# A minibinder against an Lrp family regulator

Target, an Lrp family transcriptional regulator from Thermoprotei: MTYFLDDIDKKILKILQEDARTPFSKIAKMLNLSESTIHIRIKRLRENGIIKGFYVDVDPEKIGYNVVAFVLIKADPKKYEQILKKIYEFKEVYEIFDVTGEYYALLKVRVKSREELATILDKIGNMDGVTSTYTMFVLRTIKEMKTIDFT

Starting minibinder, 71 residues: SKEREEVYKKVLKIVLEQGKYNLAGLIKDFWALTESGELEDAKKLRKFIEEDYPDDRELLKKLFEAFDEEQ

The predicted pose of the binder on its target:
Amino acid sequence: MTYFLDDIDKKILKILQEDARTPFSKIAKMLNLSESTIHIRIKRLRENGIIKGFYVDVDPEKIGYNVVAFVLIKADPKKYEQILKKIYEFKEVYEIFDVTGEYYALLKVRVKSREELATILDKIGNMDGVTSTYTMFVLRTIKEMKTIDFT
Amino acid sequence: SKEREEVYKKVLKIVLEQGKYNLAGLIKDFWALTESGELEDAKKLRKFIEEDYPDDRELLKKLFEAFDEEQ
């Protein structure tokens, strides 16, 4: 079910996507509304799950997390759900997608070294029910967009 | 009150059916401010709505009259 964003919601979200620490008083001034109105709007956006949370955006490459790979998994259909539950707990696995086609899942893996990549790939490949894997090593990340443009 | 809430829900439904989503958002804000006891900010918002939405005057009158009678 799609939540309907009005123009005020979009302006608030745009401001917060640029700097989530923007004070409510500043947002209220920018929009010519009361602070109480801004507070109510943000509370409503949070309660409806539009604002999922507030986080810092860390550049993983600057702290040594430079090795990225995408891994496609084929699995025994009878064991697939238990495989996903186990993989969910792997801290090296940042994203898991249930995908269509010949493969069942697409994983995004991020680690600090080629040796760590080999270790997690072996761990995945040796799981009971995993029948094959296909690994795509990321040479460069050209674009990762984390904001929504409401235009 | 239950009477205020019934009028609020009726007006909000009409505004949404008309596709007036910015007005609907402001009406929700007004309701939330009154429910939280922010009565001065609710009065300011009411004035803003009445001034900026003259084409909806008759519908807004039905809404805001319910809040006049209980003040």
């Amino acid at each position: 079910m799609t939540y309907f964003l009005d123009d005020i919601d979009k302006k608030i979200l745009k401001i917060l996507q640029e700097d989530a620490r923007t004070p409510f008083s500043k947002i209220a001034k920018m929009l010519n509304l009361s602070e109480s109105t801004i507070h109510i709007r943000i509370k409503r956006l949070r309660e409806n799950g539009i604002i999922k949370g507030f986080y810092v955006d860390v550049d993983p490459e600057k702290i040594g997390y430079n090795v990225v790979a995408f891994v496609l998994i084929k699995a025994d259909p009878k064991k697939y759900e238990q495989i996903l539950k186990k993989i969910y707990e792997f801290k090296e696995v940042y994203e898991i997608f249930d995908v269509t086609g010949e493969y069942y899942a697409l994983l995004k893996v991020r680690v600090k070294s080629r040796e760590e990549l080999a270790t997690i790939l072996d761990k995945i490949g040796n799981m009971d029910g995993v029948t094959s894997t296909y690994t795509m090593f990321v040479l460069r990340t050209i674009k990762e967009m984390k904001t929504i443009d409401f235009t | 009150s239950k009477e205020r809430e019934e009028v609020y829900k009726k007006v909000l439904k009409i505004v949404l059916e008309q596709g007036k989503y910015n007005l609907a958002g402001l009406i929700k804000d007004f309701w939330a401010l009154t429910e939280s006891g922010e009565l001065e900010d609710a009065k300011k918002l009411r004035k803003f709505i009445e001034e900026d939405y003259p084409d909806d005057r008759e519908l807004l009158k039905k809404l805001f009259e319910a809040f006049d009678e209980e003040q």

The site combined the target's N-terminal stretch, including Phe4, Asp6 and Asp7, with a loop bearing Ser34 and a helix bearing Ser36, Thr37, Ile40, Arg41 and Arg44. The binder met it mainly through helix 2, whose Asn22 hydrogen-bonded to the target's Asp7, including its backbone.

All structures and outcomes here were predicted by a model, and none was measured. Each step made substitutions in the binder and compared the variant with the running best, which it replaced only if it fared better.

## Helix 2 and the target's arginines

Step 1 made G25A+D29E. Gly25 lay at the fringe of the target's Asp6, Arg41 and Arg44, while Asp29 rested on its Thr37 and formed salt bridges with both arginines. Predicted binding was far weaker, and the model could not place the variant reliably. Both side chains grew, so either may have crowded a close fit.

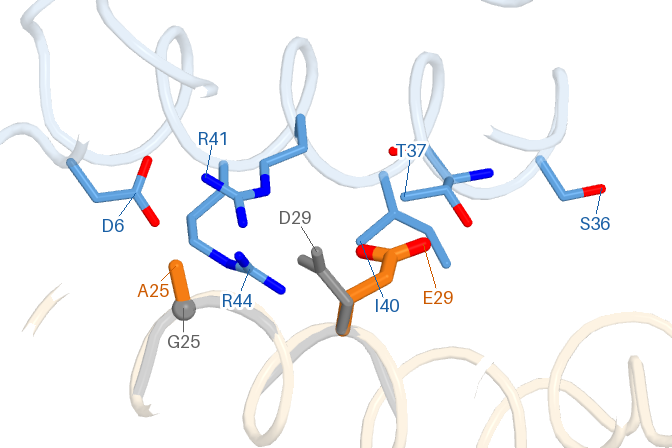
G25A+D29E laid onto the earlier pose near target Arg41 and Arg44, with old side chains gray, new ones orange and target residues blue. Dashes in these pictures mark polar contacts in a single prediction; a bond that most other predictions lack is treated as absent in the text.

Step 2 tried Y21H+K28R+E38R. Tyr21 lay against the target's Phe4, Lys28 grazed its Arg44, and Glu38, in the loop after helix 2, touched its Ser36. The set was expected to hurt, and no dependable pose emerged. Added positive charge near an arginine-bearing helix was one possible cause, and a less hydrophobic partner for Phe4 another.

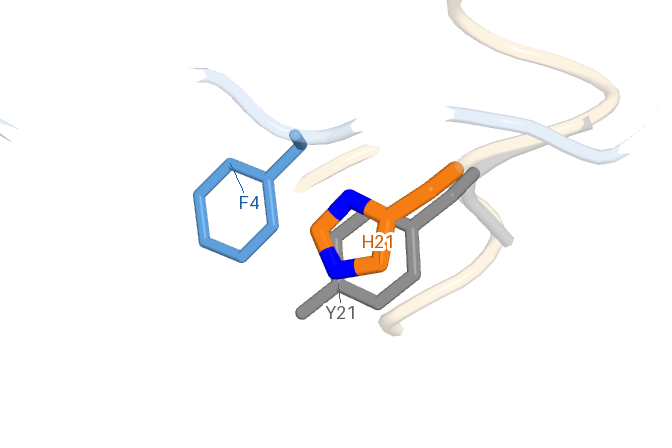
Y21H beside target Phe4.

In step 3, K28D+A32L replaced the lysine near the target's Arg44 and an alanine resting on its Ile40. Predicted binding weakened, and the binder's placement became uncertain. An acid near arginine and a leucine near isoleucine looked complementary, but their shapes may not have fitted.

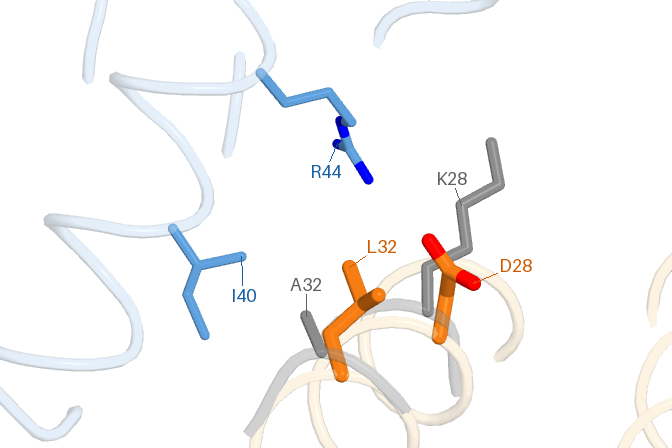
K28D+A32L near target Ile40 and Arg44.

Step 4 changed the same Lys28 and Ala32 with K28Q+A32E. This pair was expected to help and entered the running best. Gln28 settled against the target's Arg44, and Glu32 formed a salt bridge with it. Removing a positive charge and adding a negative one probably suited that arginine, although their shares could not be separated.

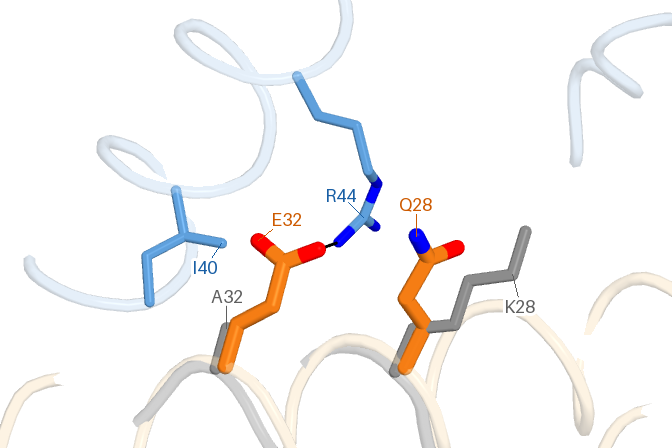
K28Q+A32E near target Ile40 and Arg44.

Step 5, E32D+E38Q, shortened the acid paired with the target's Arg44 and neutralized the one on its Ser36. Predicted binding was about the same, so neither was kept. Asp32 retained the salt bridge and touched the target's Ile40, while Gln38 still met Ser36, suggesting some latitude at both positions.

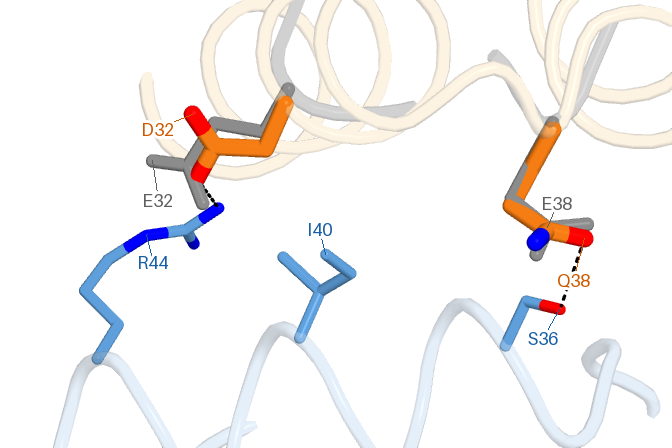
E32D+E38Q with target Ser36, Ile40 and Arg44.

## Around the target's Phe4

Step 6 made Y21I+L45I+E51A. Tyr21 contacted the target's Phe4, whereas Leu45 and Glu51 in helix 3 had no lasting target contact. Predicted binding strengthened, and all three were carried forward. Ile21 reached the target's Phe4 and Asp6, Ile45 brushed its Thr37, and Ala51 stayed clear. The binder's Leu16, Ala24 and Gln28 also closed around Phe4, while Asp29 slipped off Thr37. The smaller residue at 21 may have let the ring nestle in, but it was not tested alone.

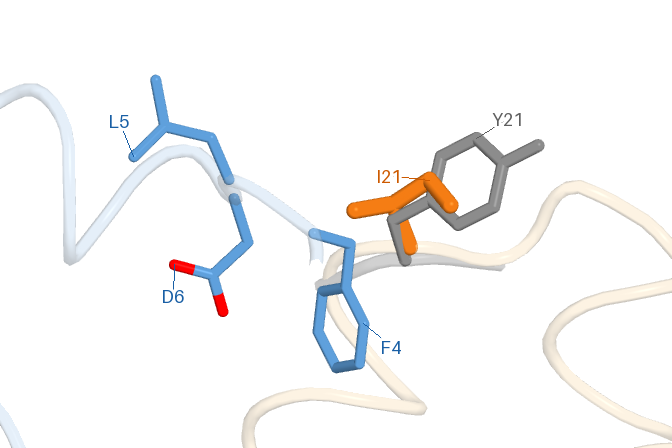
Y21I beside target Phe4, Leu5 and Asp6.

Step 7 tried Y8K+Q28K. Tyr8 in helix 1 skimmed the target's Met1, and Gln28 touched its Phe4 and hydrogen-bonded to its Arg44. The variant was expected to hurt. Lys8 made no lasting contact, and Lys28 stayed against Arg44 without the hydrogen bond. Phe4 lost the binder's Leu16, Ala24 and residue 28, and Glu32 lay less snugly on Arg44. Charge repulsion and a loosened pocket were plausible causes.

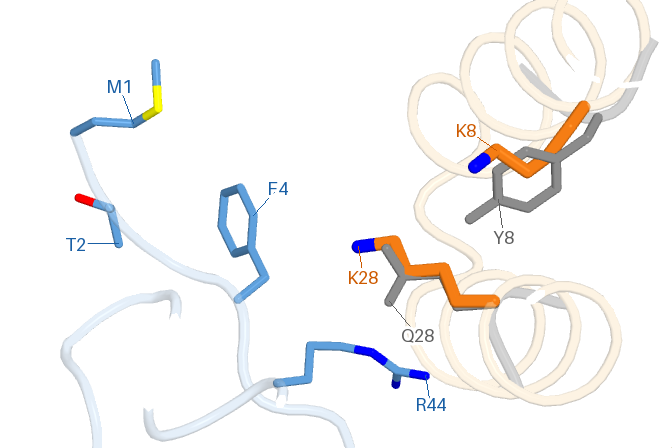
Y8K+Q28K with target Met1, Thr2, Phe4 and Arg44.

## Along the target's Ser36–Arg44 helix

In step 8, L33A+E38R altered the binder's Leu33, which lay across the target's Ser36 and Ile40, and Glu38, also on Ser36. Predicted binding fell sharply, with no reliable placement. Alanine probably left Ile40 poorly covered, and the charge reversal may have added to the cost.

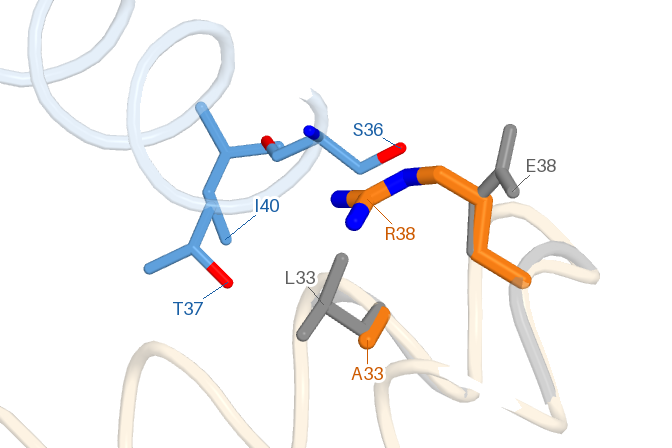
L33A+E38R laid onto the earlier pose near target Ser36, Thr37 and Ile40.

Step 9 combined D29E+L33E+D41R. Asp29 touched the target's Ile40 and paired with its Arg41 and Arg44, Leu33 covered its Ser36 and Ile40, and Asp41 in helix 3 lay on its Ser34 and hydrogen-bonded to Ser36. These were expected to hurt badly, and the model found no settled complex. A charge against Ile40, a lost hydrogen-bond acceptor or an overlong acid could each have been responsible.

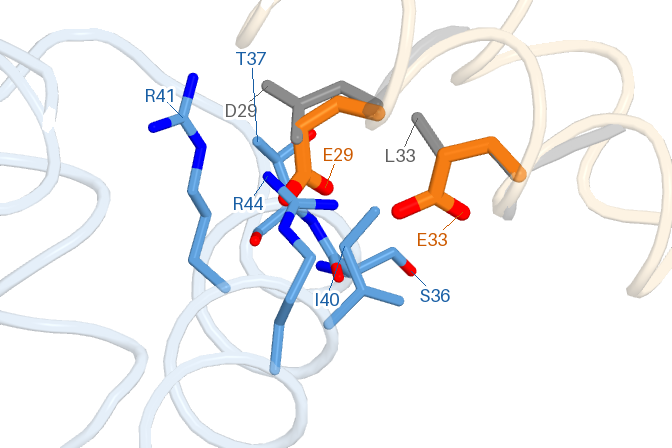
D29E+L33E laid onto the earlier pose near target Ser36, Ile40, Arg41 and Arg44.

Step 10 made G25F+E32D+E38K. Gly25 sat just off the target's Phe4, Asp6, Arg41 and Arg44, Glu32 paired with Arg44, and Glu38 met its Ser36. Much weaker binding was predicted, without a trustworthy pose. Since Asp32 had been tolerated in step 5, suspicion fell on the bulky ring at 25 or the positive charge at 38.

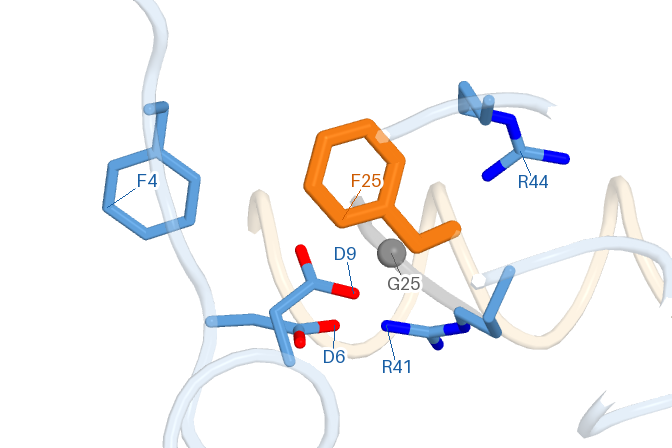
G25F among target Phe4, Asp6, Asp9, Arg41 and Arg44.

Step 11, D29L+D41L, replaced the aspartates that paired with the target's arginines and hydrogen-bonded to its Ser36. Predicted binding dropped steeply, and the pose was unresolved. Leucine can make neither interaction, so the target's polar groups were probably left without partners.

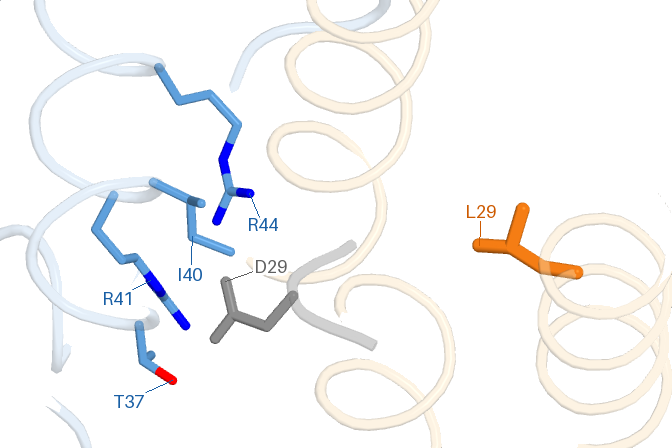
D29L laid onto the earlier pose near target Thr37, Ile40, Arg41 and Arg44.

## The N-terminal half of helix 2

Step 12 tried I21V+L26D. Ile21 rested on the target's Phe4 and Asp6, and Leu26 made only glancing contact with its Ile8 and Arg41. The pair was expected to hurt greatly. Yet Val21 kept both partners and Asp26 gained a salt bridge with Arg41, so the contacts did not explain the loss. Perhaps the leucine had supported the binder's own fold.

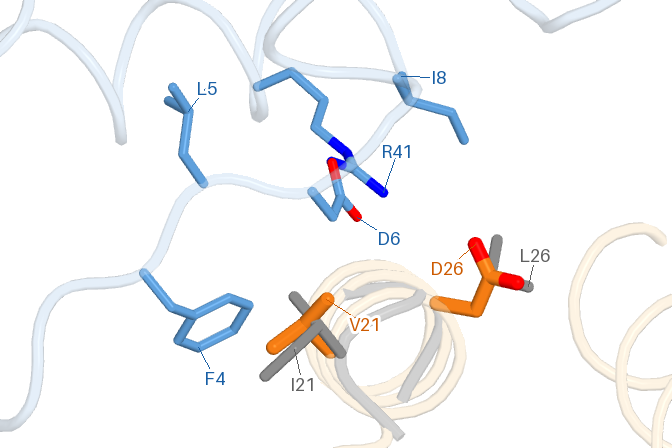
I21V+L26D with target Phe4, Asp6, Ile8 and Arg41.

In step 13, G25K+D29Y changed the glycine near the target's Phe4, Asp6 and arginines, and the aspartate paired with those arginines. Predicted binding was far weaker, and no consistent placement appeared. As in step 1, added bulk was a likely problem, here compounded by removal of the acid.

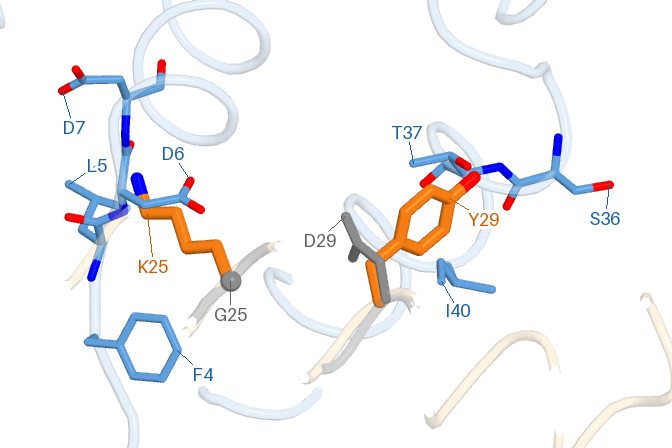
G25K+D29Y laid onto the earlier pose near target Phe4, Asp6, Thr37 and Ile40.

## The face of helix 3

Step 14 made K44Q+F48I, at positions with no persistent target contact. Stronger binding was predicted, and both joined the running best. Gln44 lightly brushed the target's Asn32, Leu33 and Ser34, and Ile48 just reached that same leucine. Such faint contacts explained little, though helix 3 may have sat more comfortably beside the loop.

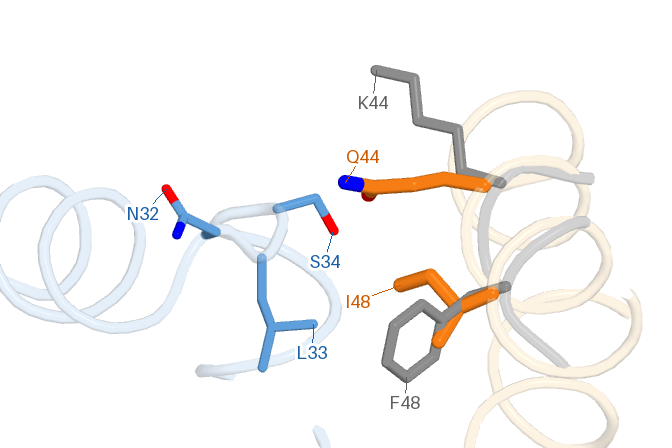
K44Q+F48I beside target Asn32, Leu33 and Ser34.

## Between the target's Phe4 and Arg44

Step 15 tried Q28S+E32K. Gln28 spanned the target's Phe4 and Arg44, hydrogen-bonding to the latter, and Glu32 formed a salt bridge with the same arginine. This was expected to hurt severely, and the binder had no dependable position. Serine was probably too short to span the gap, and lysine would have turned attraction into repulsion.

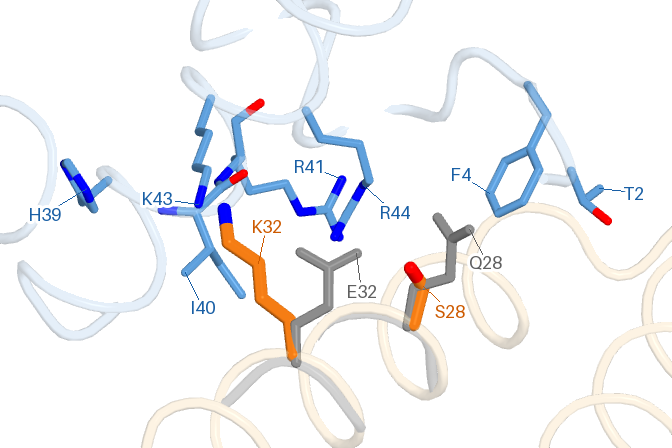
Q28S+E32K laid onto the earlier pose near target Phe4, Lys43 and Arg44.

Step 16, Q28M+E38R, replaced that bridging glutamine and the glutamate on the target's Ser36. Predicted binding weakened greatly. Met28 still lay on the target's Arg44, but without the hydrogen bond or the Phe4 contact, and Arg38 only grazed Ser36. Glutamine's amide seemed to matter beyond its length, although Arg38 could also have been responsible.

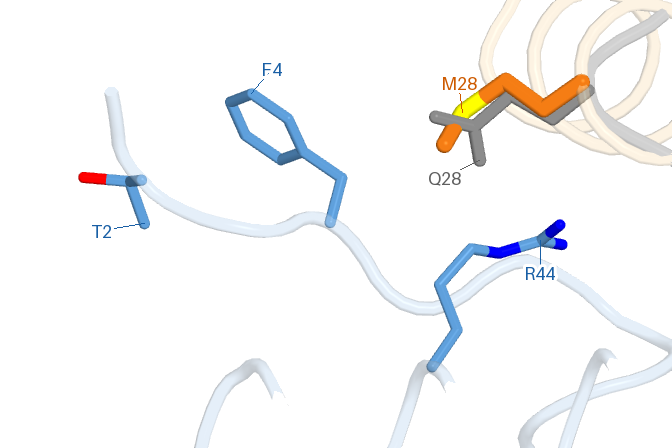
Q28M with target Thr2, Phe4 and Arg44.

Step 17 made I21L+A24D. Both original residues touched the target's Phe4, and Ile21 also met its Asp6. The change was expected to hurt. Leu21 kept only Phe4, Asp24 made no lasting contact, and Glu32 fitted less closely against the target's Arg44. A carboxylate was probably a poor lining for an aromatic ring, and leucine's different branching may have contributed.

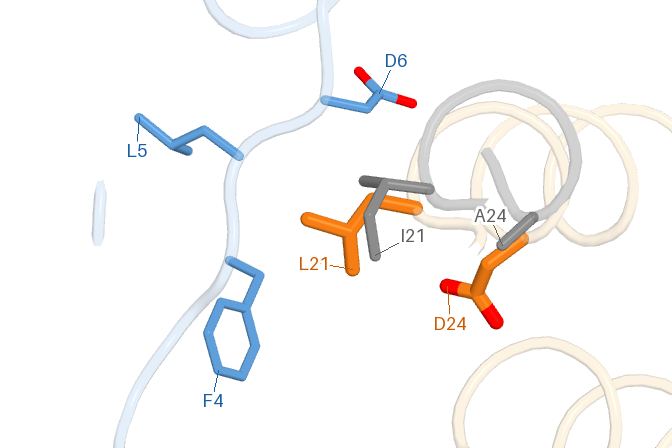
I21L+A24D beside target Phe4, Leu5 and Asp6.

## The outer surface of the binder

Step 18 tried R4M+E40K, in helices 1 and 3, where neither residue held a target contact. The pair was expected to help and was kept. Met4 and Lys40 also stayed off the target, so contacts offered no explanation, and any effect was presumably indirect.

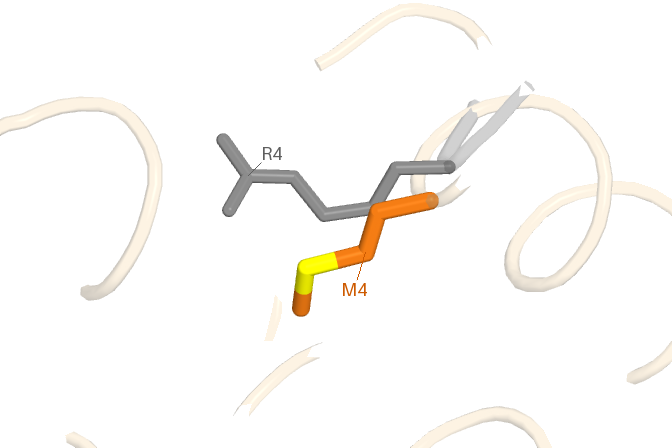
R4M, with no target residue close enough to be drawn.

## What the target wants from a binder

The best design overall: SKEMEEVYKKVLKIVLEQGKINLAGLIQDFWELTESGELKDAKQIRKIIEADYPDDRELLKKLFEAFDEEQ

It carried R4M+Y21I+K28Q+A32E+E40K+K44Q+L45I+F48I+E51A. Its predicted binding was far stronger than that of the start, and its interface was modelled with confidence.

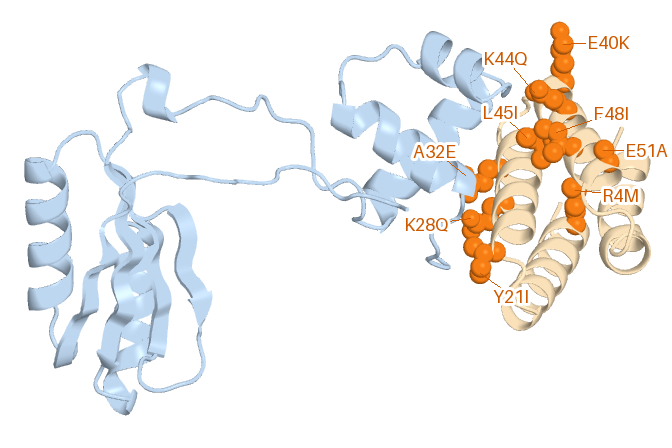
The final complex, with the target pale blue, the binder pale orange and side chains that differ from the start as orange spheres.

The predictions favored a nonpolar cradle for the target's Phe4, formed by the binder's Leu16, Ile21 and Ala24. They favored acids facing the target's arginines: Asp29 for Arg41 and Arg44, and glutamate or aspartate at 32 for Arg44. Gln28 linked the two patches, touching Phe4 and hydrogen-bonding to Arg44. On either side, the binder's Asn22 and Asp41 hydrogen-bonded to the target's Asp7 and Ser36, while the binder's Leu33 covered the target's Ile40, and glutamate or glutamine at 38 met Ser36.

The predictions disfavored variants with a side chain at 25, anything but aspartate at 29, an acid at 24, 26 or 33, a positive charge at 28, 32 or 38, or a replacement for Asp41. Because substitutions always came in groups, these preferences were inferences from combinations, and a new salt bridge did not by itself guarantee stronger predicted binding.